# Mutating a minibinder against ribosomal protein uS17

The target is small ribosomal subunit protein uS17 from Anaplasma phagocytophilum: MSKGVLVGVVTDARRDKTVKVSVYRMVHHKVYKKIVKKCRVYSVHDEQNRCARGDVVKIREHVPISATKRWIVVDE

The starting binder has 88 residues: SEEIPRKILNEFLEIVRQQFPEEYERIIKLKDEIEGRGLSVFSPRAAIMITSFMNIVEEGKFSDEELKEVLEEFIEALKEIIEDHENQ

Predicted starting complex, target first:
């Protein structure tokens, strides 16, 4: 069981040491009583520039690197 | 980090093997066919379904039937990979 770890897909890797990661979840829609997909996009630090668009990655919250970067790419 | 997608796929497959053996067998047949053609199982649709499943399976908020629905979506994504290749 991974605590604080999310799995996502890299959607933008054009910046130095920074990637955008889309994290999809399934949630129950209270009105429709069905499962829907929800997506959140995170700014994620990639120190070694190893992520490419389309990659499936794990991310974890970390000490803020900038005002908008609280997540890092992990290998757990 | 080039190993991360492979590690995540293996974790996904092991969970499916343990909890959903019938779906596992269907997935492995498709995976072997895809990889035998030199293709990746990581289409955009397939990646969304793997990541969705991985994020929710540990929460315990979804029934086996609901988790199977996500696996069926993944299976359809794998079939799409084969179909798209054959239409080229």
């Amino acid at each position: 069981m991974s605590k604080g770890v999310l799995v996502g897909v890299v959607t933008d890797a054009r910046r130095d040491k920074t990637v955008k990661v889309s994290v999809y979840r399934m949630v129950h829609h209270k009105v429709y009583k069905k499962i829907v997909k929800k997506c959140r996009v995170y700014s994620v630090h990639d120190e070694q520039n190893r992520c490419a668009r389309g990659d499936v990655v794990k991310i974890r919250e970390h000490v803020p690197i900038s005002a908008t970067k609280r997540w890092i790419v992990v290998d757990e | 980090s080039e190993e991360i997608p492979r590690k995540i796929l293996n974790e996904f497959l092991e969970i499916v093997r343990q909890q959903f053996p019938e779906e596992y067998e269907r997935i492995i047949k498709l995976k072997d066919e895809i990889e035998g053609r030199g293709l990746s199982v990581f289409s955009p649709r397939a990646a969304i379904m793997i990541t969705s499943f991985m994020n929710i399976v540990e929460e315990g908020k979804f029934s086996d039937e609901e988790l199977k629905e996500v696996l069926e979506e993944f299976i359809e994504a794998l079939k799409e990979i084969i179909e798209d290749h054959e239409n080229q």

The site lies mostly on the target's β-strands. Binder helix 1 meets target Val56, Val57, Lys58 and Asp75, while helix 3 crosses target Val7, Gly8, Tyr24 and Met26. The following loop and helix 4 reach target His28 and Ile35.

All structures and binding effects here are computed, and none has been tested experimentally. Each step mutates the baseline, the best design so far, and is compared with it.

## 1. I8V

Predicted affinity is essentially unchanged by I8V. In helix 1, Ile8 rests against target Val7, Val56, Val57 and Lys58. The shorter valine retains Val56 and Lys58, which appears sufficient. The starting design remains the baseline.

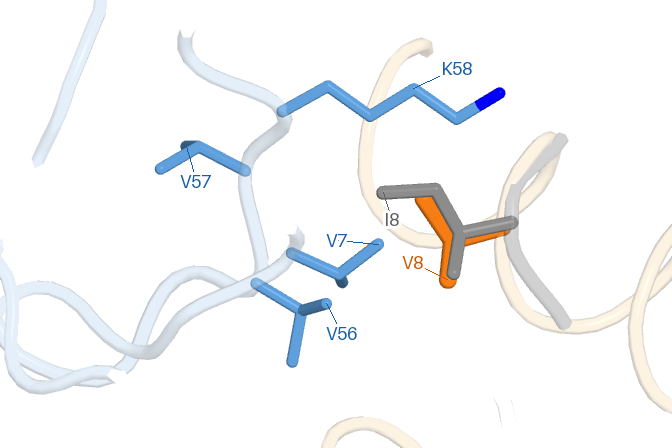
I8V beside target Val7, Val56, Val57 and Lys58, with the old side chain gray, the new one orange and target residues blue. In every panel, a dashed line is a polar contact in that particular model; the text counts only contacts that most of the models share.

## 2. N55E

With N55E, predicted affinity decreases sharply. Asn55, in helix 3, hydrogen-bonds to the backbone of target Val7 and Tyr24, whereas the mutant cannot be placed reliably. Glutamate lacks the amide's hydrogen-bond donor and adds a charge that is probably costly to bury.

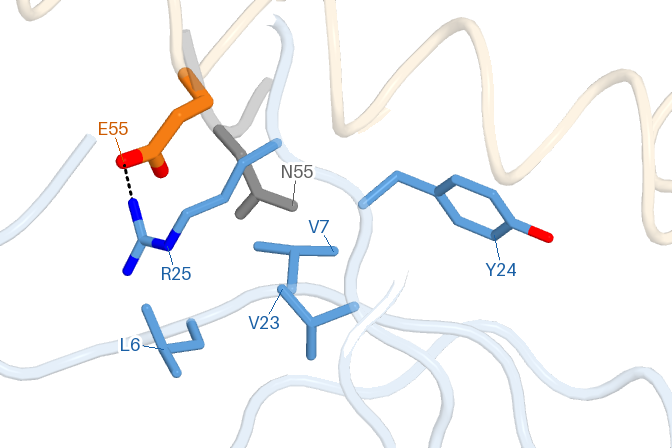
N55E with target Val7, Tyr24 and Arg25.

## 3. T51A

The modelled interface improves greatly with T51A, which enters the baseline. This helix 3 position keeps its contacts with target Val7 and Gly8 but gives up Val56. Elsewhere, binder Pro5 gains target Asp55 and binder Ala47 gains target Val9, while binder Ile8 loses target Val7. A methyl group may let the helix settle closer to the strand than branched, polar threonine allows.

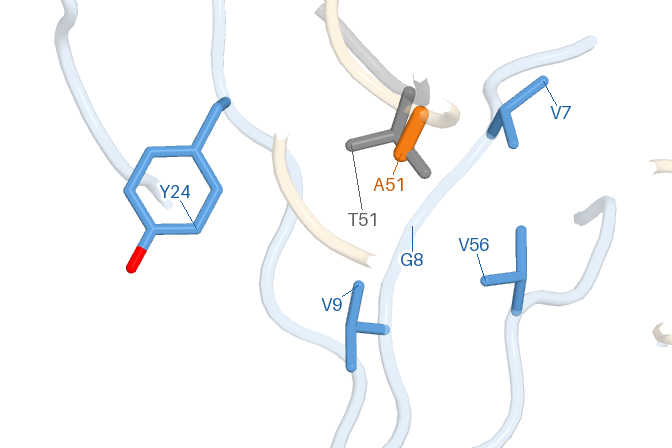
T51A with target Val7, Gly8, Val9 and Val56.

## 4. I8V + A47S

Predicted affinity increases with I8V + A47S, and both mutations are carried forward. Binder Val8 holds target Val56 and Val57 but loses Lys58. Ser47, in helix 3, meets target Val9 as alanine did, and binder Glu3 gains a salt bridge to target Arg50. I8V was neutral in an earlier background, but A47S is never tested alone, so the gain belongs to the pair.

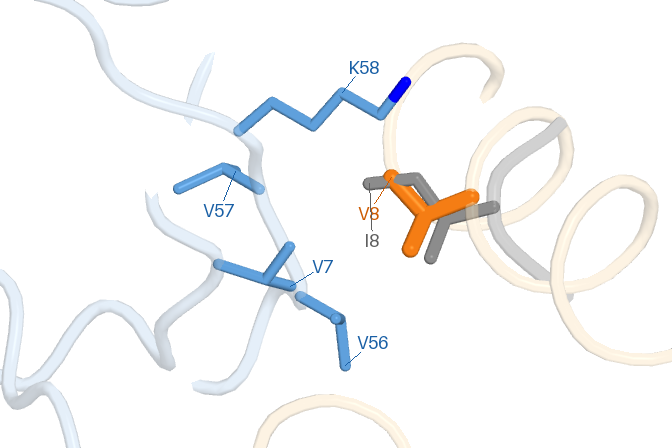
I8V with target Val7, Val56, Val57 and Lys58.

## 5. E66Y

The modelled interface deteriorates with E66Y. In helix 4, Glu66 lies against target His28; tyrosine instead hydrogen-bonds to the backbone of target Val27. Meanwhile binder Glu58, Phe62 and Glu73 lose their respective links to target Met1, Met26 and Lys37. Accommodating the ring may cost more than its new bond returns.

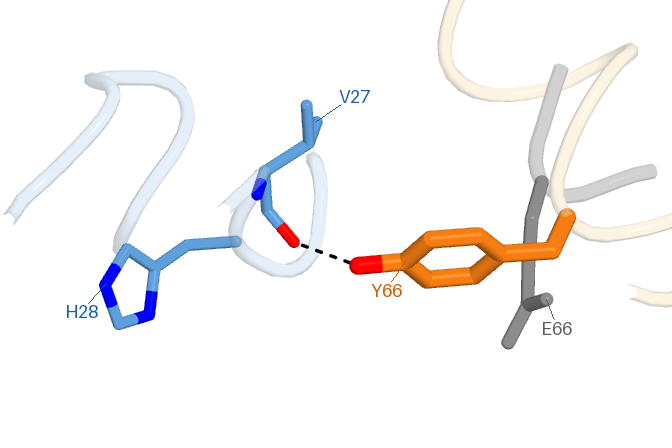
E66Y with target Val27 and His28.

## 6. F42L

F42L leaves predicted affinity about level and is not retained. The binder's loop residue Phe42 covers target Val56, which leucine only grazes. Binder Ser1 gains a backbone hydrogen bond with target Arg50 as binder Ser47 loses target Val9, changes that may offset each other.

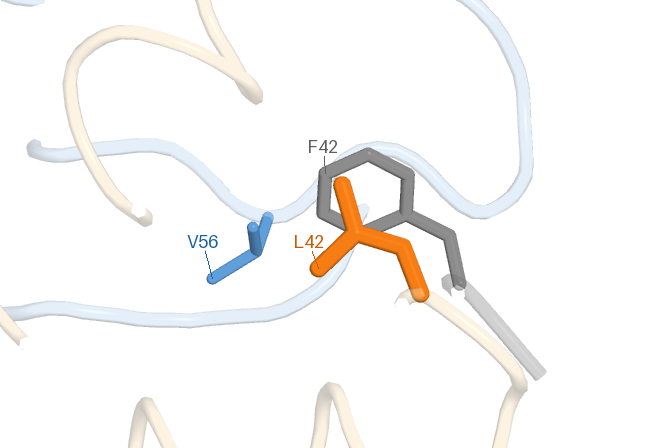
F42L with target Val56.

## 7. E58R

E58R makes little difference to predicted affinity, so the baseline stands. Glu58, late in helix 3, hydrogen-bonds to the backbone of target Met1. Arginine scarcely reaches that residue, and binder Val8 loses target Val57. A bond to a probably mobile chain end may be worth little.

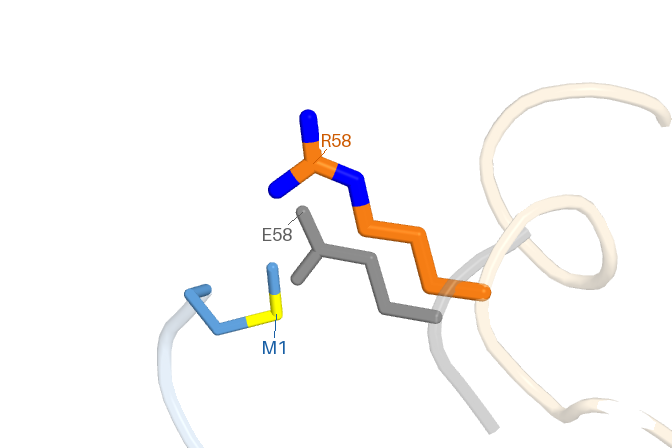
E58R with target Met1.

## 8. V8W + E11H

A large decrease in predicted affinity follows V8W + E11H. In the baseline, binder Val8 sits against target Val56 and Val57, and binder Glu11 forms a salt bridge with target Lys58. The mutant has no dependable binding arrangement. Tryptophan's bulk, the lost negative charge or both could be responsible.

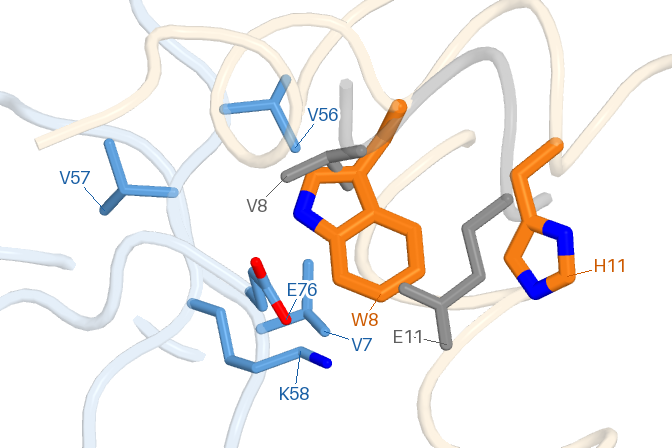
V8W + E11H with target Val56, Val57 and Lys58.

## 9. E58N + E69D

Predicted affinity holds steady with E58N + E69D, and neither is kept. Binder Asn58 touches target Met1 without the former hydrogen bond. In helix 4, Glu69 only brushes target Ile35, and the shorter aspartate has no lasting partner. Both positions appear peripheral.

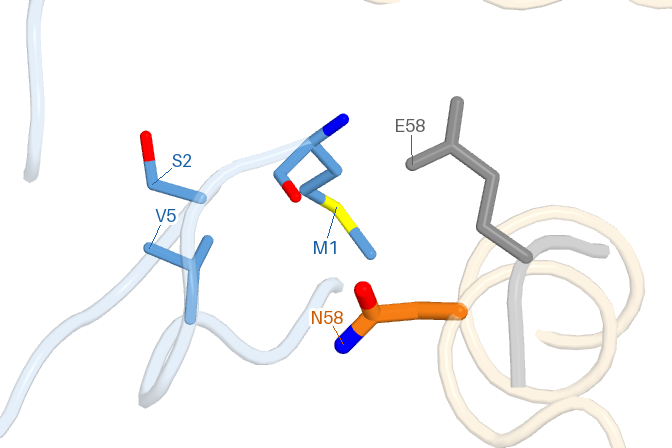
E58N with target Met1, Ser2 and Val5.

## 10. V8R + A51K

The modelled interface deteriorates severely with V8R + A51K. Binder Val8 normally faces target Val56 and Val57, and binder Ala51 fits against target Val7 and Gly8. With long, charged side chains at both positions, no convincing complex emerges. Crowding and charge burial are plausible causes, though the two mutations cannot be judged separately.

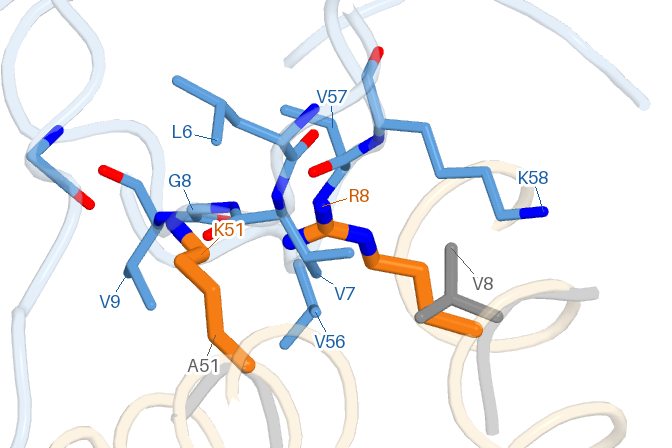
V8R + A51K laid onto the earlier design's pose, with target Val7, Gly8, Val56 and Val57.

## 11. S52L

S52L increases predicted affinity and joins the baseline. In helix 3, Ser52 contacts only target Met26, while leucine also reaches Tyr24, Arg25 and Lys37. Binder Val70 gains target Met26, although binder Glu3 loses its salt bridge to target Arg50. Leucine probably fills space that serine leaves open; even arginine and lysine offer nonpolar stems for such packing.

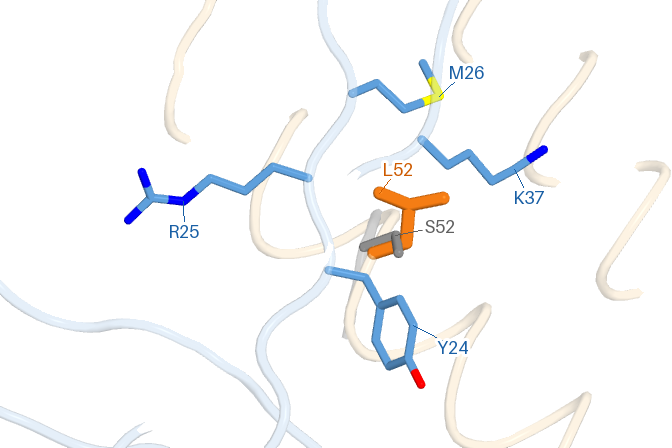
S52L with target Tyr24, Arg25, Met26 and Lys37.

## 12. K7L

With K7L, predicted affinity hardly moves, and lysine stays. Lys7, in helix 1, forms a salt bridge with target Asp75, whereas leucine merely skims target Asp75 and Glu76. The bridge may add little because water competes for both charges.

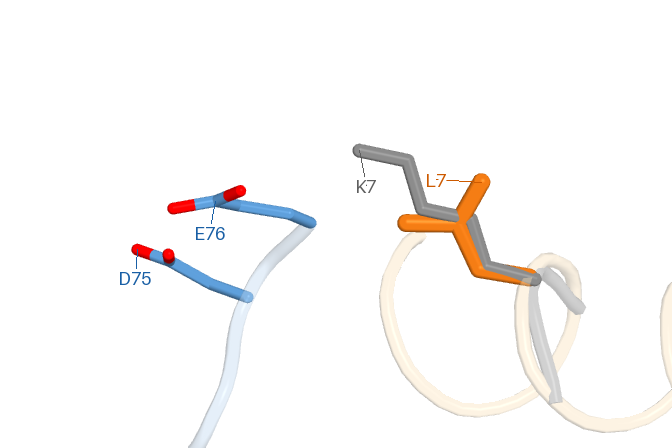
K7L with target Asp75 and Glu76.

## 13. I56R + E66D

Predicted affinity decreases with I56R + E66D. In helix 3, Arg56 preserves isoleucine's contact with target Met26 but brings charge to a nonpolar patch. Binder Glu66 leans on target Ile35 in this baseline, and aspartate makes no persistent contact. Either change could explain the loss.

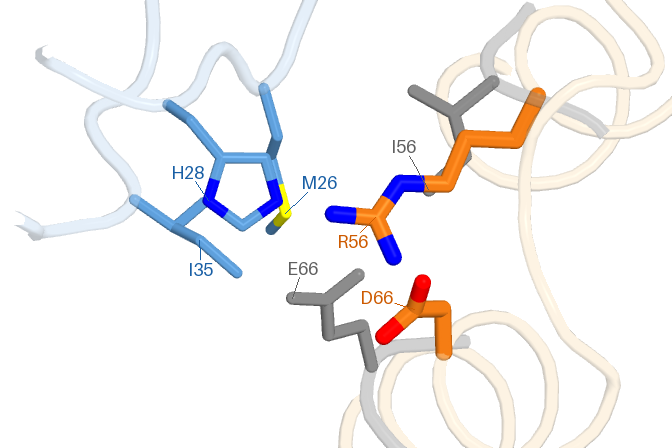
I56R + E66D with target Met26, His28 and Ile35.

## 14. E58M

The modelled interface is about as good with E58M, which is not adopted. Binder Glu58 now has only marginal contact with target Met1 and Ser2, and methionine just grazes Ser2. A hydrophobic side chain apparently finds little to bury here.

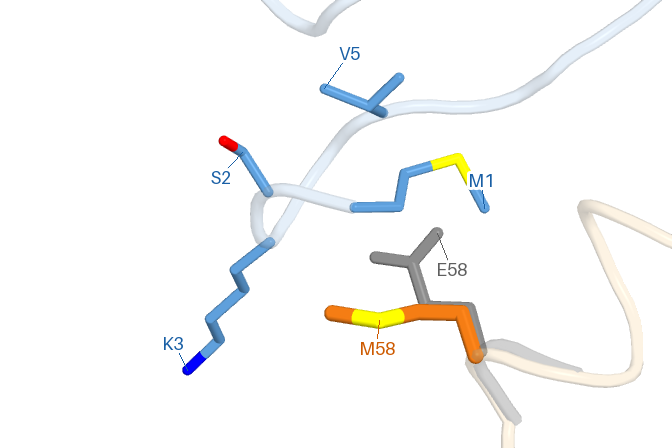
E58M with target Met1, Ser2, Lys3 and Val5.

## 15. I50G

I50G has no clear effect on predicted affinity, leaving the baseline as it is. Ile50, in helix 3, lightly brushes target Val56, and glycine has no regular partner. Binder Phe42 also loses target Val56, and binder Ala51 loses target Gly8. The contacts do not explain why these losses are tolerated.

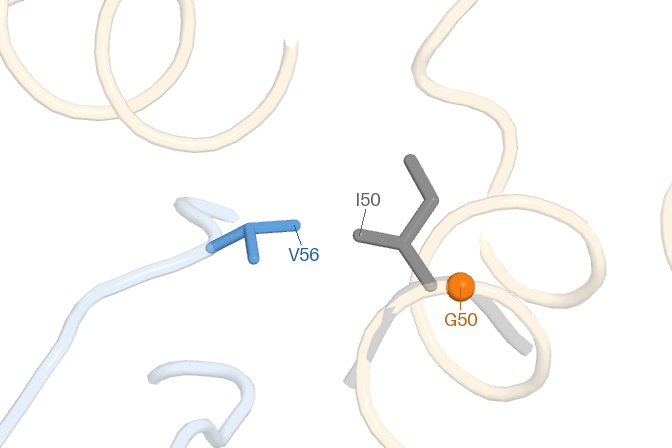
I50G with target Val56.

## 16. I4M + F42M

Predicted affinity stays similar with I4M + F42M, and the pair is set aside. In helix 1, Ile4 meets target Arg50 and Val57; methionine keeps Val57 and trades Arg50 for Val73, Val74 and Asp75. Binder Met42 still covers target Val56, while binder Val8 loses target Val57. Packing seems to be redistributed without a net gain.

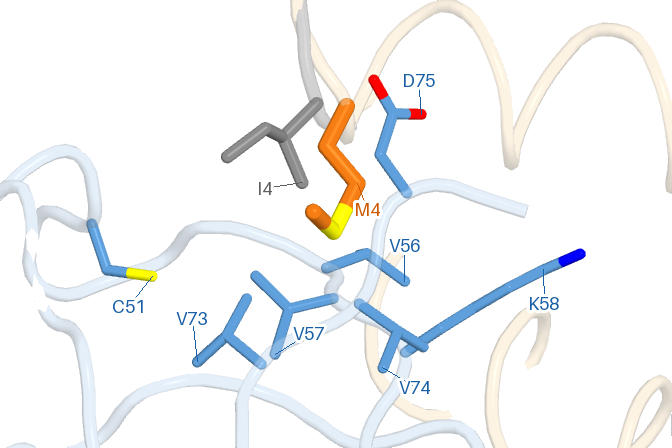
I4M with target Val57, Val73, Val74 and Asp75.

## 17. E58T

E58T is roughly neutral for predicted affinity and is not carried forward. Binder Thr58 makes fuller contact with target Met1 than glutamate does, and binder Glu3 regains its salt bridge to target Arg50. These contacts at the rim seem to count for little.

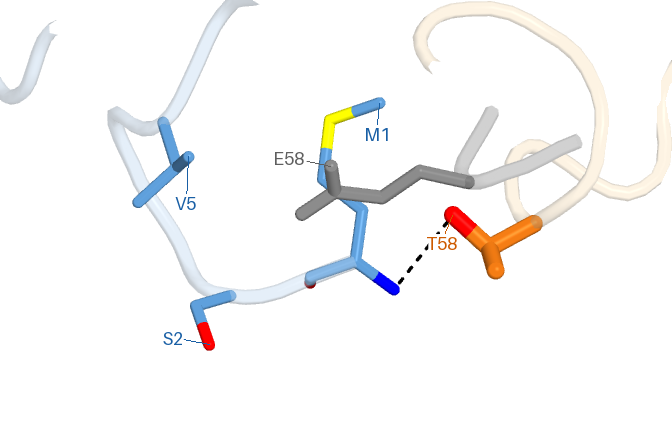
E58T with target Met1, Ser2 and Val5.

## 18. N55Y

N55Y brings a steep decrease in predicted affinity. Tyrosine lies against target Arg25, giving up the hydrogen bonds from binder Asn55 to the backbone of target Val7 and Tyr24. New links from binder Glu3, Pro5 and Ser47 to target Arg50, Val56 and Gly54, respectively, do not compensate. Together with N55E, this suggests that the site needs a compact, neutral amide.

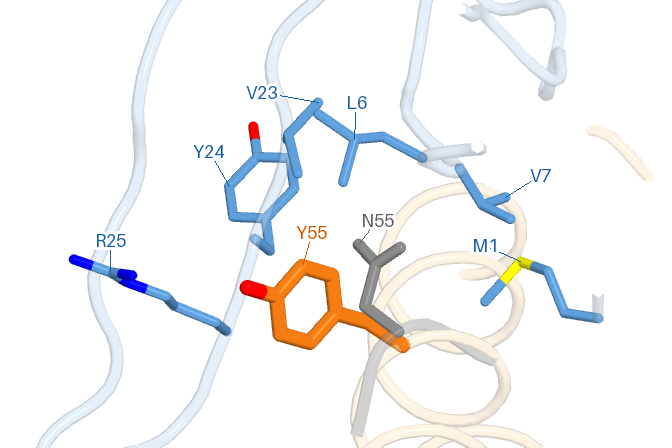
N55Y with target Val7, Tyr24 and Arg25.

## 19. F62S

With F62S, the modelled interface deteriorates. From the loop before helix 4, Phe62 spans target Met26 and His28, while serine hardly reaches Met26. Binder Val70 also loses that methionine, though binder Glu69 gains target Ile35. Removing the ring probably loosens the hydrophobic cluster around target Met26.

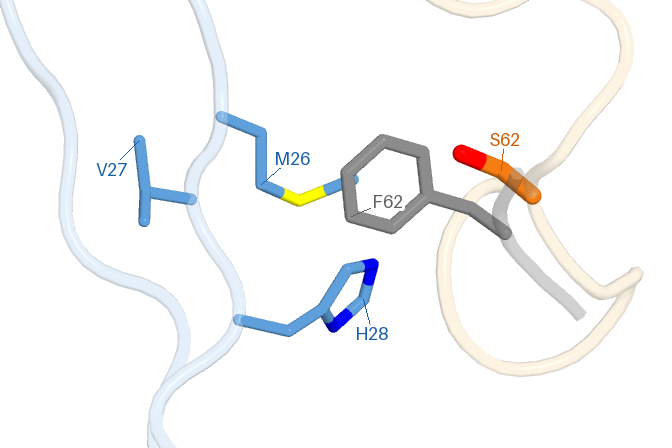
F62S with target Met26, Val27 and His28.

## The resulting design

The best design is that of step 11, carrying I8V + A47S + T51A + S52L. Its predicted affinity is far above that of the start, and its interface is modelled with confidence.

Its sequence is: SEEIPRKVLNEFLEIVRQQFPEEYERIIKLKDEIEGRGLSVFSPRASIMIALFMNIVEEGKFSDEELKEVLEEFIEALKEIIEDHENQ

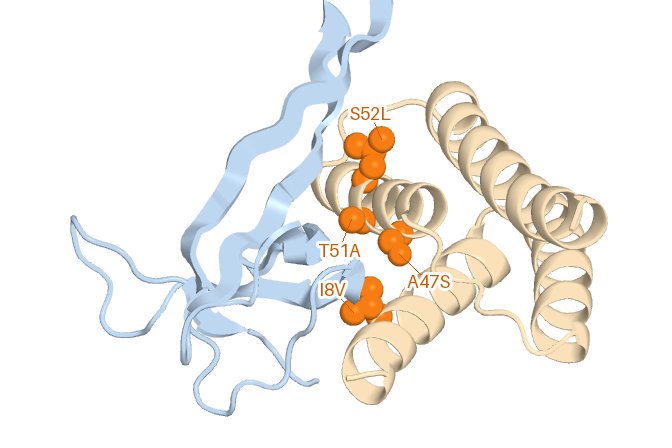
The final complex, with the target pale blue, the binder pale orange and side chains that differ from the start as orange spheres.

## What this target wants from a binder

The predictions favor an interface centred on binder helix 3: small Ala51 against target Val7 and Gly8, hydrophobic Leu52 beside target Tyr24 and Met26, and Asn55 bonded to the backbone of target Val7 and Tyr24. They also favor keeping binder Phe62 over target Met26 and His28 and, less certainly, binder Ile56 and Glu66 nearby.

At binder position 8, a modest aliphatic side chain suits target Val56, and binder Val8 is favored in combination with Ser47. Binder positions 4, 7, 42, 50, 58 and 69 tolerate the substitutions tried without predicted benefit.

The models disfavor glutamate or tyrosine at binder position 55, serine at 62 and tyrosine at 66. They also disfavor the pairs that put bulk or charge against the target's nonpolar surface: V8W + E11H, V8R + A51K and I56R + E66D. Overall, they reward a close fit at the centre of the site more than extra contacts at its edge.